Side-chain variation in a nanobody directed at a bacterial lipoyl-binding domain

The target was a bacterial lipoyl-binding domain-containing protein, represented by this sequence: MSTELISEVTGTVWKILVQVGAGVTPDEPVLIVESMKMEIPVMSEEEGVLLALDVKEGDAVEDGQVVGQVGKRNG

The starting binder was a nanobody (VHH) of 117 residues: EVQLVESGGGLVQPGRSLTLSCAASGFDISSYINGWYRQAPGKQRELVAAIDDEGGFYADSVKGRFTISRDNAKNSIYLQMNSLRPEDTALYYCAANEPSWPPLSYWGQGTQVTVSS

Co-folded model of the target and the binder:
């Protein structure tokens, strides 16, 4: 059904690249977190549809924070 | 033609219950991840609940109060909303999300829920 989209770094959401309802792949970032002046992509582990985003551009995020939900095909 | 039509919104007092319905046509909901979203004025649209054959997902703000269900034979999706609060006031949208490539999402027009004393 779904998997969590998680930030692996502490930082600030700099850009959101995919809108809710659009497709995601493991090869393309969903959003970018700025951490220590570096741009760190947050990527889905699986192909699917972006069901939810829990953050907006400018929001602070922490390492391990769930930032969204990706809907996937059942296995 | 694909259509999702929401109904069941209204004005209710805090602590009361309301059931939203979504009638789908032009496609079979059982192949999709079905969802209810809401948007309050000046806020982002947020996922409230989603359902497929494996079960349901709920936003933390509604866990224990809302229940999503679907009836594949009637091609309909439901949201039971109990213990309603003023912060649940929003336009509620039904959605169907296809996760296969290329992914597709269908949206309804929304039904208004207003919780006020």
């Amino acid at each position: 059904m779904s998997t969590e989209l998680i930030s692996e770094v502490t930082g600030t959401v700099w850009k959101i690249l995919v809108q809710v309802g659009a497709g995601v792949t493991p090869d393309e970032p969903v959003l970018i977190v700025e951490s220590m002046k570096m741009e760190i992509p947050v990527m889905s582990e699986e192909e699917g549809v972006l069901l939810a985003l829990d953050v907006k551009e400018g929001d602070a995020v922490e390492d391990g924070q769930v930032v969204g939900q990706v809907g996937k095909r059942n296995g | 033609e694909v259509q999702l039509v929401e109904s069941g919104g209204g004005l209710v007092q805090p602590g009361r219950s309301l059931t939203l319905s979504c009638a789908a046509s032009g496609f079979d909901i059982s192949s999709y991840i079905n969802g209810w979203y809401r948007q309050a004025p000046g806020k982002q649209r947020e996922l409230v609940a989603a359902i497929d054959d494996e079960g349901g997902f709920y936003a933390d703000s509604v866990k224990g109060r809302f229940t999503i269900s679907r009836d594949n034979a009637k091609n309909s999706i439901y949201l039971q909303m109990n213990s309603l609060r003023p912060e649940d006031t929003a336009l509620y949208y039904c959605a169907a999300n296809e996760p296969s490539w290329p992914p597709l999402s269908y949206w309804g027009q929304g039904t208004q829920v207003t919780v006020s004393s």

The site consisted of strands and adjoining loops, spanning target residues M1 and S2, V20 to T25, much of E47 to K56, and most of Q69 to N74. Numbering runs sequentially along each chain and follows no antibody convention. In the starting model, the binder's CDR1 and CDR2 loops gathered around target M1, while CDR3 reached target G21, G23, E47, V49 and K72. The binder's framework also took part, with Y37 hydrogen-bonded to the backbone of target L51, L47 against target A52, and W107 against target V20.

Computation alone supplied the structures and decided whether a mutation strengthened binding, weakened it or left it unchanged. Each mutant was made from, and compared with, the best design up to that point, called the reference.

The first mutation, E98Y, replaced a CDR3 glutamate that only grazed target V49. The mutant was superior by the score and became the reference, so Y98 was carried forward. The tyrosine had the same marginal contact with V49, which leaves the gain unexplained by contacts. Removing a negative charge from a loop facing an acidic target may have helped.

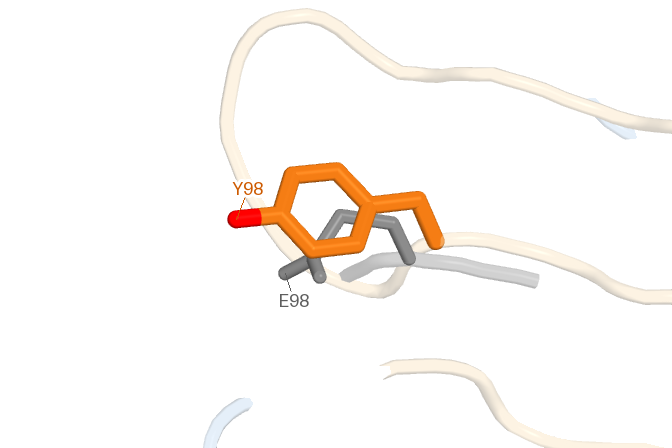
The E98Y mutation, with the old side chain in gray and the new in orange; target residues, blue in close-ups, are too distant to appear here. Here and below, any dashes link polar atoms that lie close in one sampled model; the discussion ignores those that don't recur across predictions.

In CDR2, A50M put a long, flexible side chain in place of an alanine that, in the reference, lightly touched target M1. By the score, this mutant was far inferior. It could not be placed on the target with confidence, so its contacts are unknown. The position may be fitted closely to alanine's small, nonpolar methyl group.

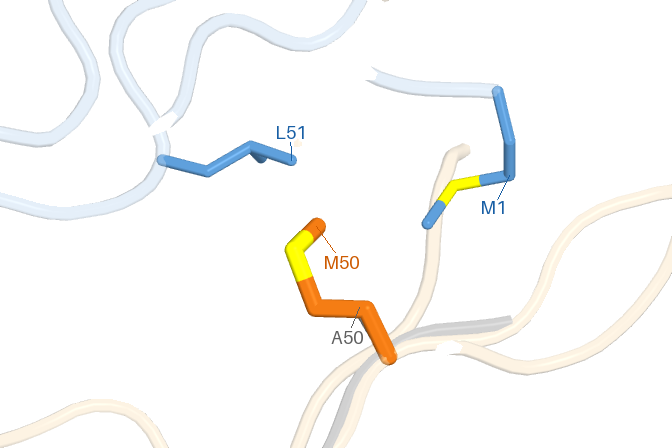
A50M overlaid on the reference pose, beside target M1 and L51.

Y98Q/P99N altered two CDR3 neighbors, the tyrosine at the fringe of target V49 and a proline resting against target K72. The pair proved far inferior to the reference, and no reliable complex emerged. Proline restricts the backbone, so its loss may have loosened the loop, but that effect cannot be separated from the loss of the aromatic ring.

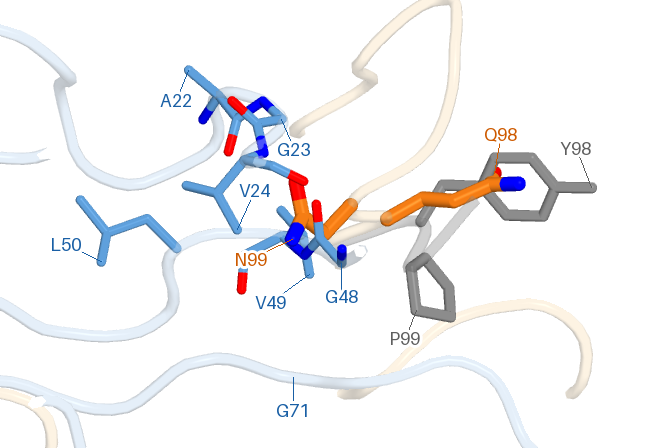
Y98Q/P99N on the reference pose, with target residues including G23, V24, V49 and G71.

P99M/S100D removed the same proline from target K72 and changed a serine that just reached target R73. The score placed this mutant below the reference. M99 now lay against target N74, and D100 formed a salt bridge with R73. The new charge pair apparently did not offset the costs, which may have included a more flexible loop and the lost contact with K72.

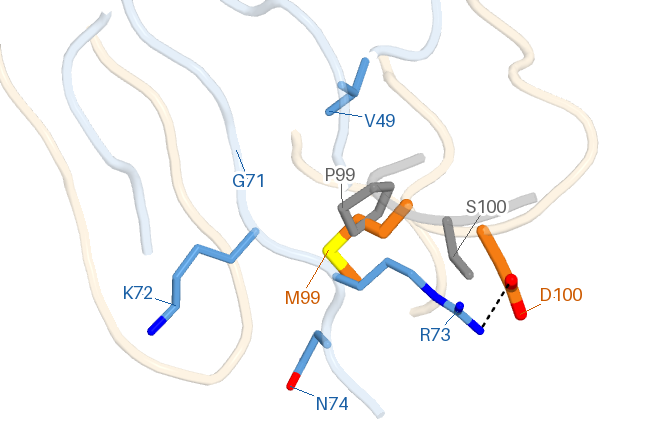
P99M/S100D with target V49 and G71 to N74.

D52S shortened and neutralized a CDR2 aspartate that lay against target M1. The result was far inferior by the score, with no dependable binding geometry. Serine remains polar, so the loss suggests a more specific need, perhaps for a carboxylate held close to the backbone.

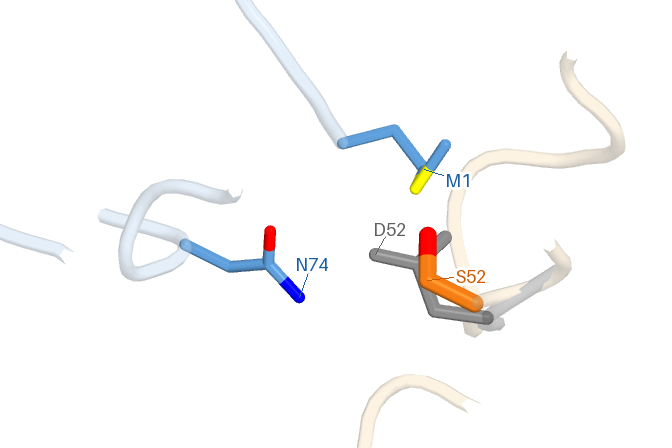
D52S superimposed on the reference pose, near target M1 and N74.

Two tryptophans entered CDR2 in E54W/G55W. Binder E54 had hydrogen-bonded to the backbone of target M1 and contacted target N74, whereas G55 had only brushed M1. This mutant was far inferior to the reference, and its placement was uncertain. The large rings may have crowded the turn, or the turn may have needed the backbone freedom of glycine.

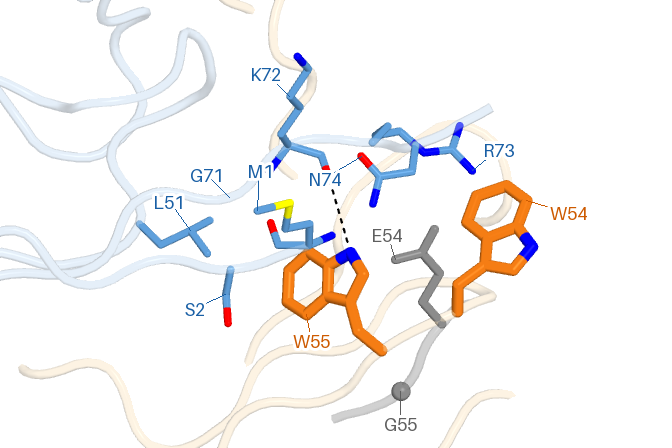
E54W/G55W with target M1, S2, L51 and G71 to N74.

P99E/W101H replaced the proline beside target K72 and a CDR3 tryptophan that both touched and hydrogen-bonded to target E47. The score fell far below that of the reference, and no trustworthy pose was obtained. Histidine offers less packing surface than tryptophan, and glutamate lacks the rigidity of proline. Either change could have been responsible.

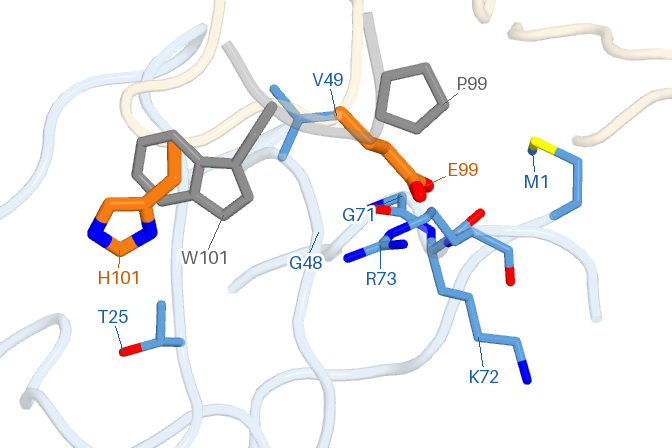
P99E/W101H on the reference pose, with target residues including T25, V49, K72 and R73.

In P99Q/S105L, the proline contacting target K72 became glutamine, and a CDR3 serine against target G21 became leucine. This combination was far inferior by the score and gave no interpretable contacts. Leucine may have been too bulky for a close approach to the target backbone, although the proline substitution confounds that reading.

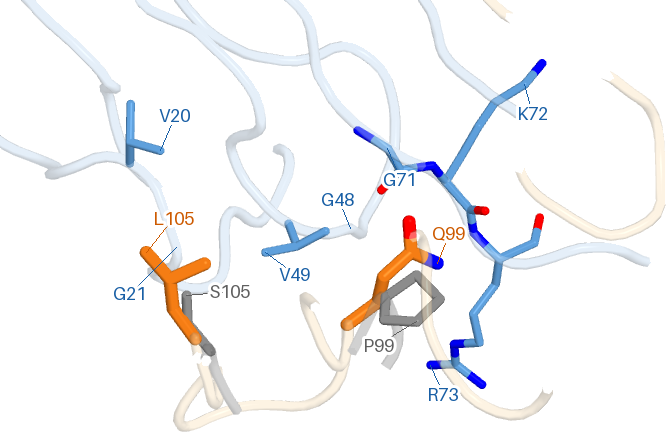
P99Q/S105L on the reference pose, with target residues including V20, G21, K72 and R73.

S105M changed only the serine next to target G21, leaving the proline intact. It too was far inferior, without a well-defined complex. A larger side chain at this position could therefore do harm alone. Serine had hydrogen-bonded to the G21 backbone in the starting model, and a small hydroxyl probably suits that surface better than methionine or leucine.

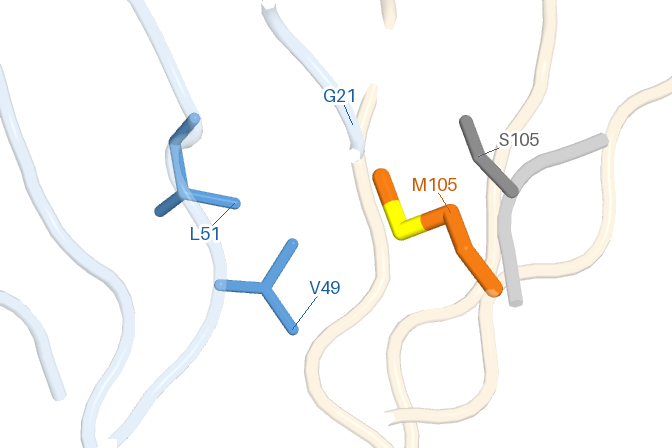
S105M with target G21, V49 and L51.

D52E/P99D lengthened the aspartate on target M1 by one methylene and put an acid in place of the proline on target K72. By the score the mutant was far inferior, and its orientation remained unresolved. Keeping the charge at position 52 did not protect this pair, but the cost of the extra length could not be isolated.

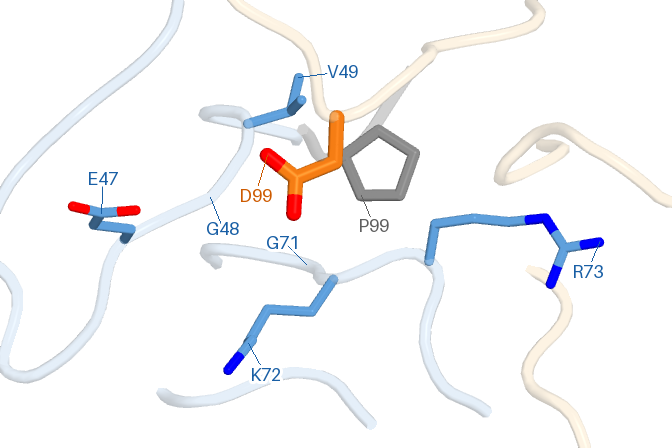
P99D with target E47 to V49 and G71 to R73.

The CDR1 mutation I33F enlarged an isoleucine that sat among target M1, L51 and G71. The mutant was inferior to the reference. The nanobody adopted a different pose, in which F33 met target V20, G21 and V49. The ring presumably did not fit the space that isoleucine had filled, although both side chains are hydrophobic.

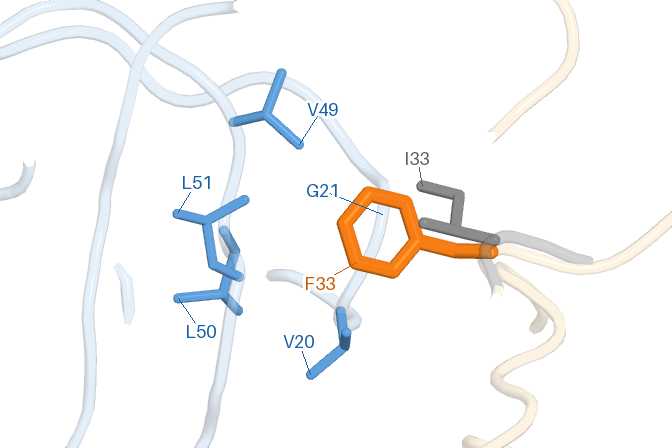
I33F with the earlier binder laid onto the new pose, near target V20, G21 and V49 to L51.

F57G/N97P removed a CDR2 ring from target Q69 and replaced a CDR3 asparagine lying against target V49 and L51. The score ranked it far inferior, and no convincing arrangement of the two chains was found. Lost aromatic packing and a backbone distorted by proline are both plausible causes.

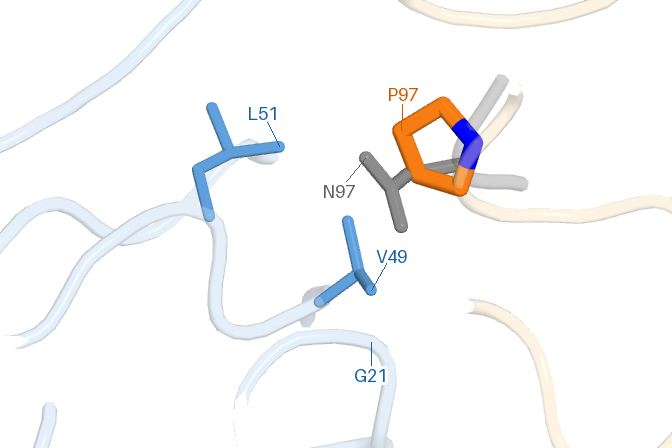
N97P overlaid on the reference pose, beside target G21, V49 and L51.

I33V trimmed one carbon from the isoleucine touching target M1, L51 and G71. This mutant was inferior by the score. The pose shifted, leaving V33 against target G21. Binder L47 and F57 gained contact with target L51, and binder P103 with target Q19, but binder Y37 lost its packing against target V20 and L51, as did binder D52 against target M1. Taken with I33F, this suggests that the size of isoleucine helped to set the register of the whole interface.

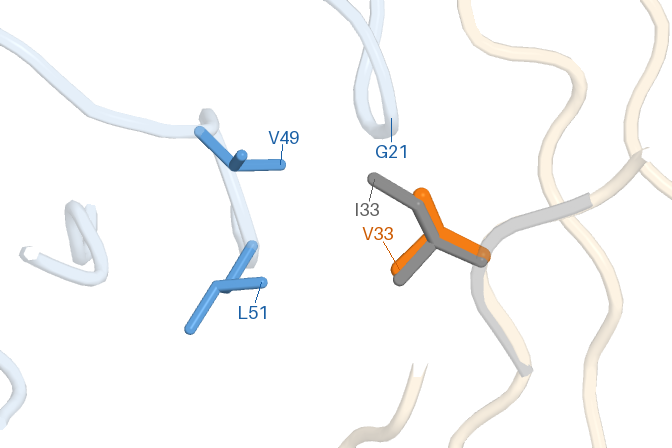
I33V with the earlier binder laid onto the new pose, near target G21, V49 and L51.

I33T/S100L introduced a hydroxyl where isoleucine had met target M1, L51 and G71, and a leucine where serine had skimmed target R73. The double mutant was far inferior to the reference and could not be positioned reliably. A smaller, polar residue at 33 would probably suit that nonpolar patch poorly, though L100 may have contributed.

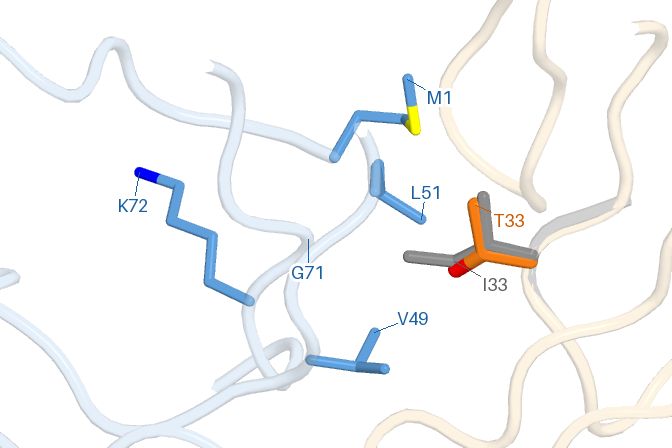
I33T on the reference pose, among target M1, V49, L51, G71 and K72.

D52M exchanged the aspartate against target M1 for a hydrophobic side chain. The outcome was far inferior by the score, with no credible pose. Proximity to a target methionine evidently did not make this a hydrophobic position. As with serine and glutamate here, the result was consistent with a preference for a short acidic residue.

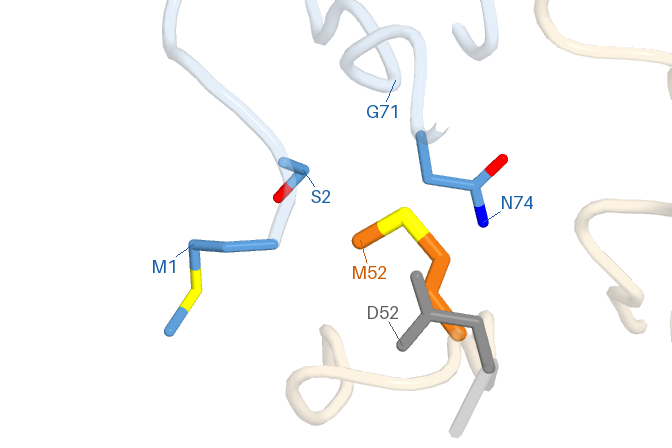
D52M with target M1, S2, G71 and N74.

A50Y placed an aromatic ring where alanine had made glancing contact with target M1. This mutant ranked far below the reference, and its contacts could not be assigned. Crowding is a reasonable inference, as it was for methionine at this position.

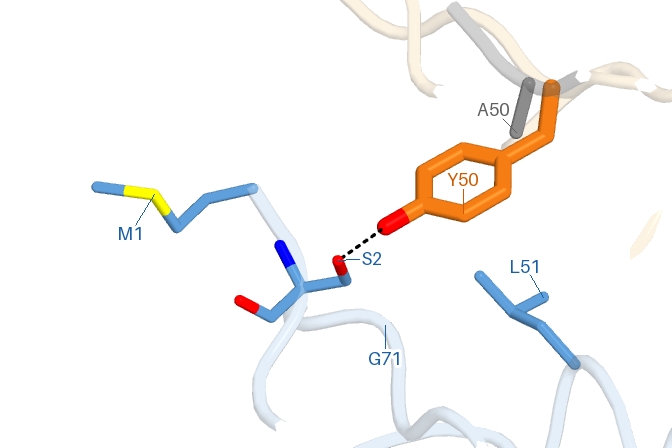
A50Y with target M1, S2, L51 and G71.

A50S added just a hydroxyl to the same alanine at the edge of target M1. It was also far inferior by the score, and the complex was again poorly defined. Bulk alone therefore seems an insufficient explanation at position 50, where a polar group may be shielded from water without finding a partner.

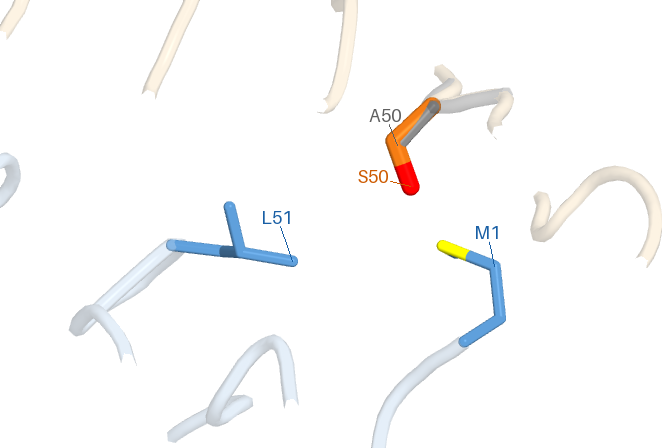
A50S superimposed on the reference pose, beside target M1 and L51.

E54D/P103G shortened the CDR2 glutamate that hydrogen-bonded to the target M1 backbone and touched target N74, and removed a CDR3 proline lying on target G23. The mutant was far superior by the score and became the reference, with both mutations carried forward. D54 gave up the bond to M1 and hydrogen-bonded to N74 while still resting against it. G103 made only faint contact with target G21, A22 and G23, but hydrogen bonds appeared elsewhere in CDR3: from Y98 to target R73, from the W101 backbone to target E47, and between the backbones of P102 and target G23. Glycine may have let the loop settle more closely, while the shorter acid may have matched N74 better. Neither mutation was tested alone, so the gain belongs to the pair.

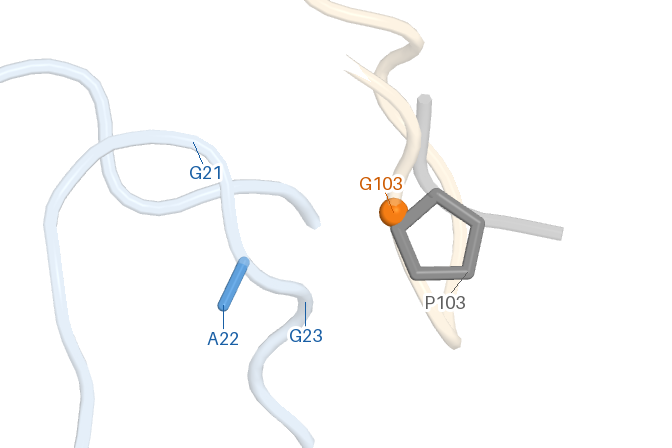
P103G with target G21, A22 and G23.

F57S replaced the CDR2 phenylalanine against target Q69 with a small polar residue. Relative to the new reference, it was far inferior by the score. S57 no longer reached Q69 and only grazed target N74. The ring probably supplied a broad packing surface, a reading that also fits F57G/N97P.

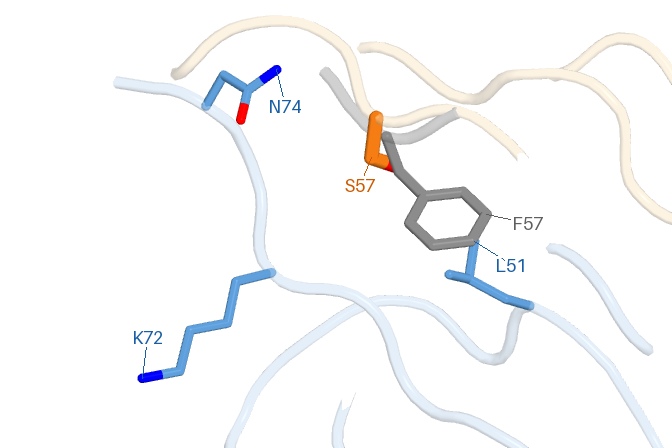
F57S with the earlier binder laid onto the new pose, near target L51, K72 and N74.

The best design overall was thus E54D/E98Y/P103G, which was far superior to the start by the score and had a moderately confident predicted interface. Its sequence was: EVQLVESGGGLVQPGRSLTLSCAASGFDISSYINGWYRQAPGKQRELVAAIDDDGGFYADSVKGRFTISRDNAKNSIYLQMNSLRPEDTALYYCAANYPSWPGLSYWGQGTQVTVSS

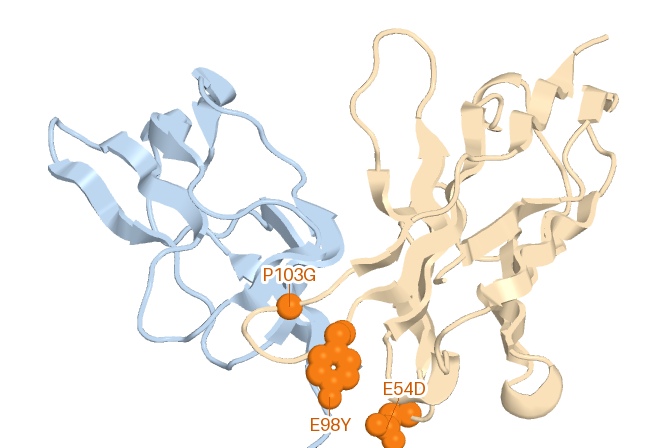
The whole final complex, with the target in pale blue, the binder in pale orange and the side chains that differ from the start as orange spheres.

For this target, the predictions favored a close fit around target M1 and L51. On the binder, that meant isoleucine at 33, a small nonpolar alanine at 50 and a short acidic aspartate at 52, with the ring of F57 against target Q69. Binder Y37, L47, N97 and W107 covered target V20, V49, L51 and A52, although none was varied alone.

At the target's loops, the predictions favored hydrogen bonds, from binder D54 to target N74, from binder Y98 and S100 to target R73, and from the CDR3 backbone to target E47 and G23. The preferred CDR3 combined proline at 99, a broad tryptophan at 101, glycine at 103 and a small serine at 105 bonded to the backbone of target G21. The evidence for positions 54, 99, 100, 101 and 103 came only from double mutants. The changes to avoid, for predicted binding, were added bulk at 50 or 105, polarity at 50, resizing I33, replacing D52, stripping the ring from 57 and, less certainly, giving up P99 or filling 54 and 55 with large rings.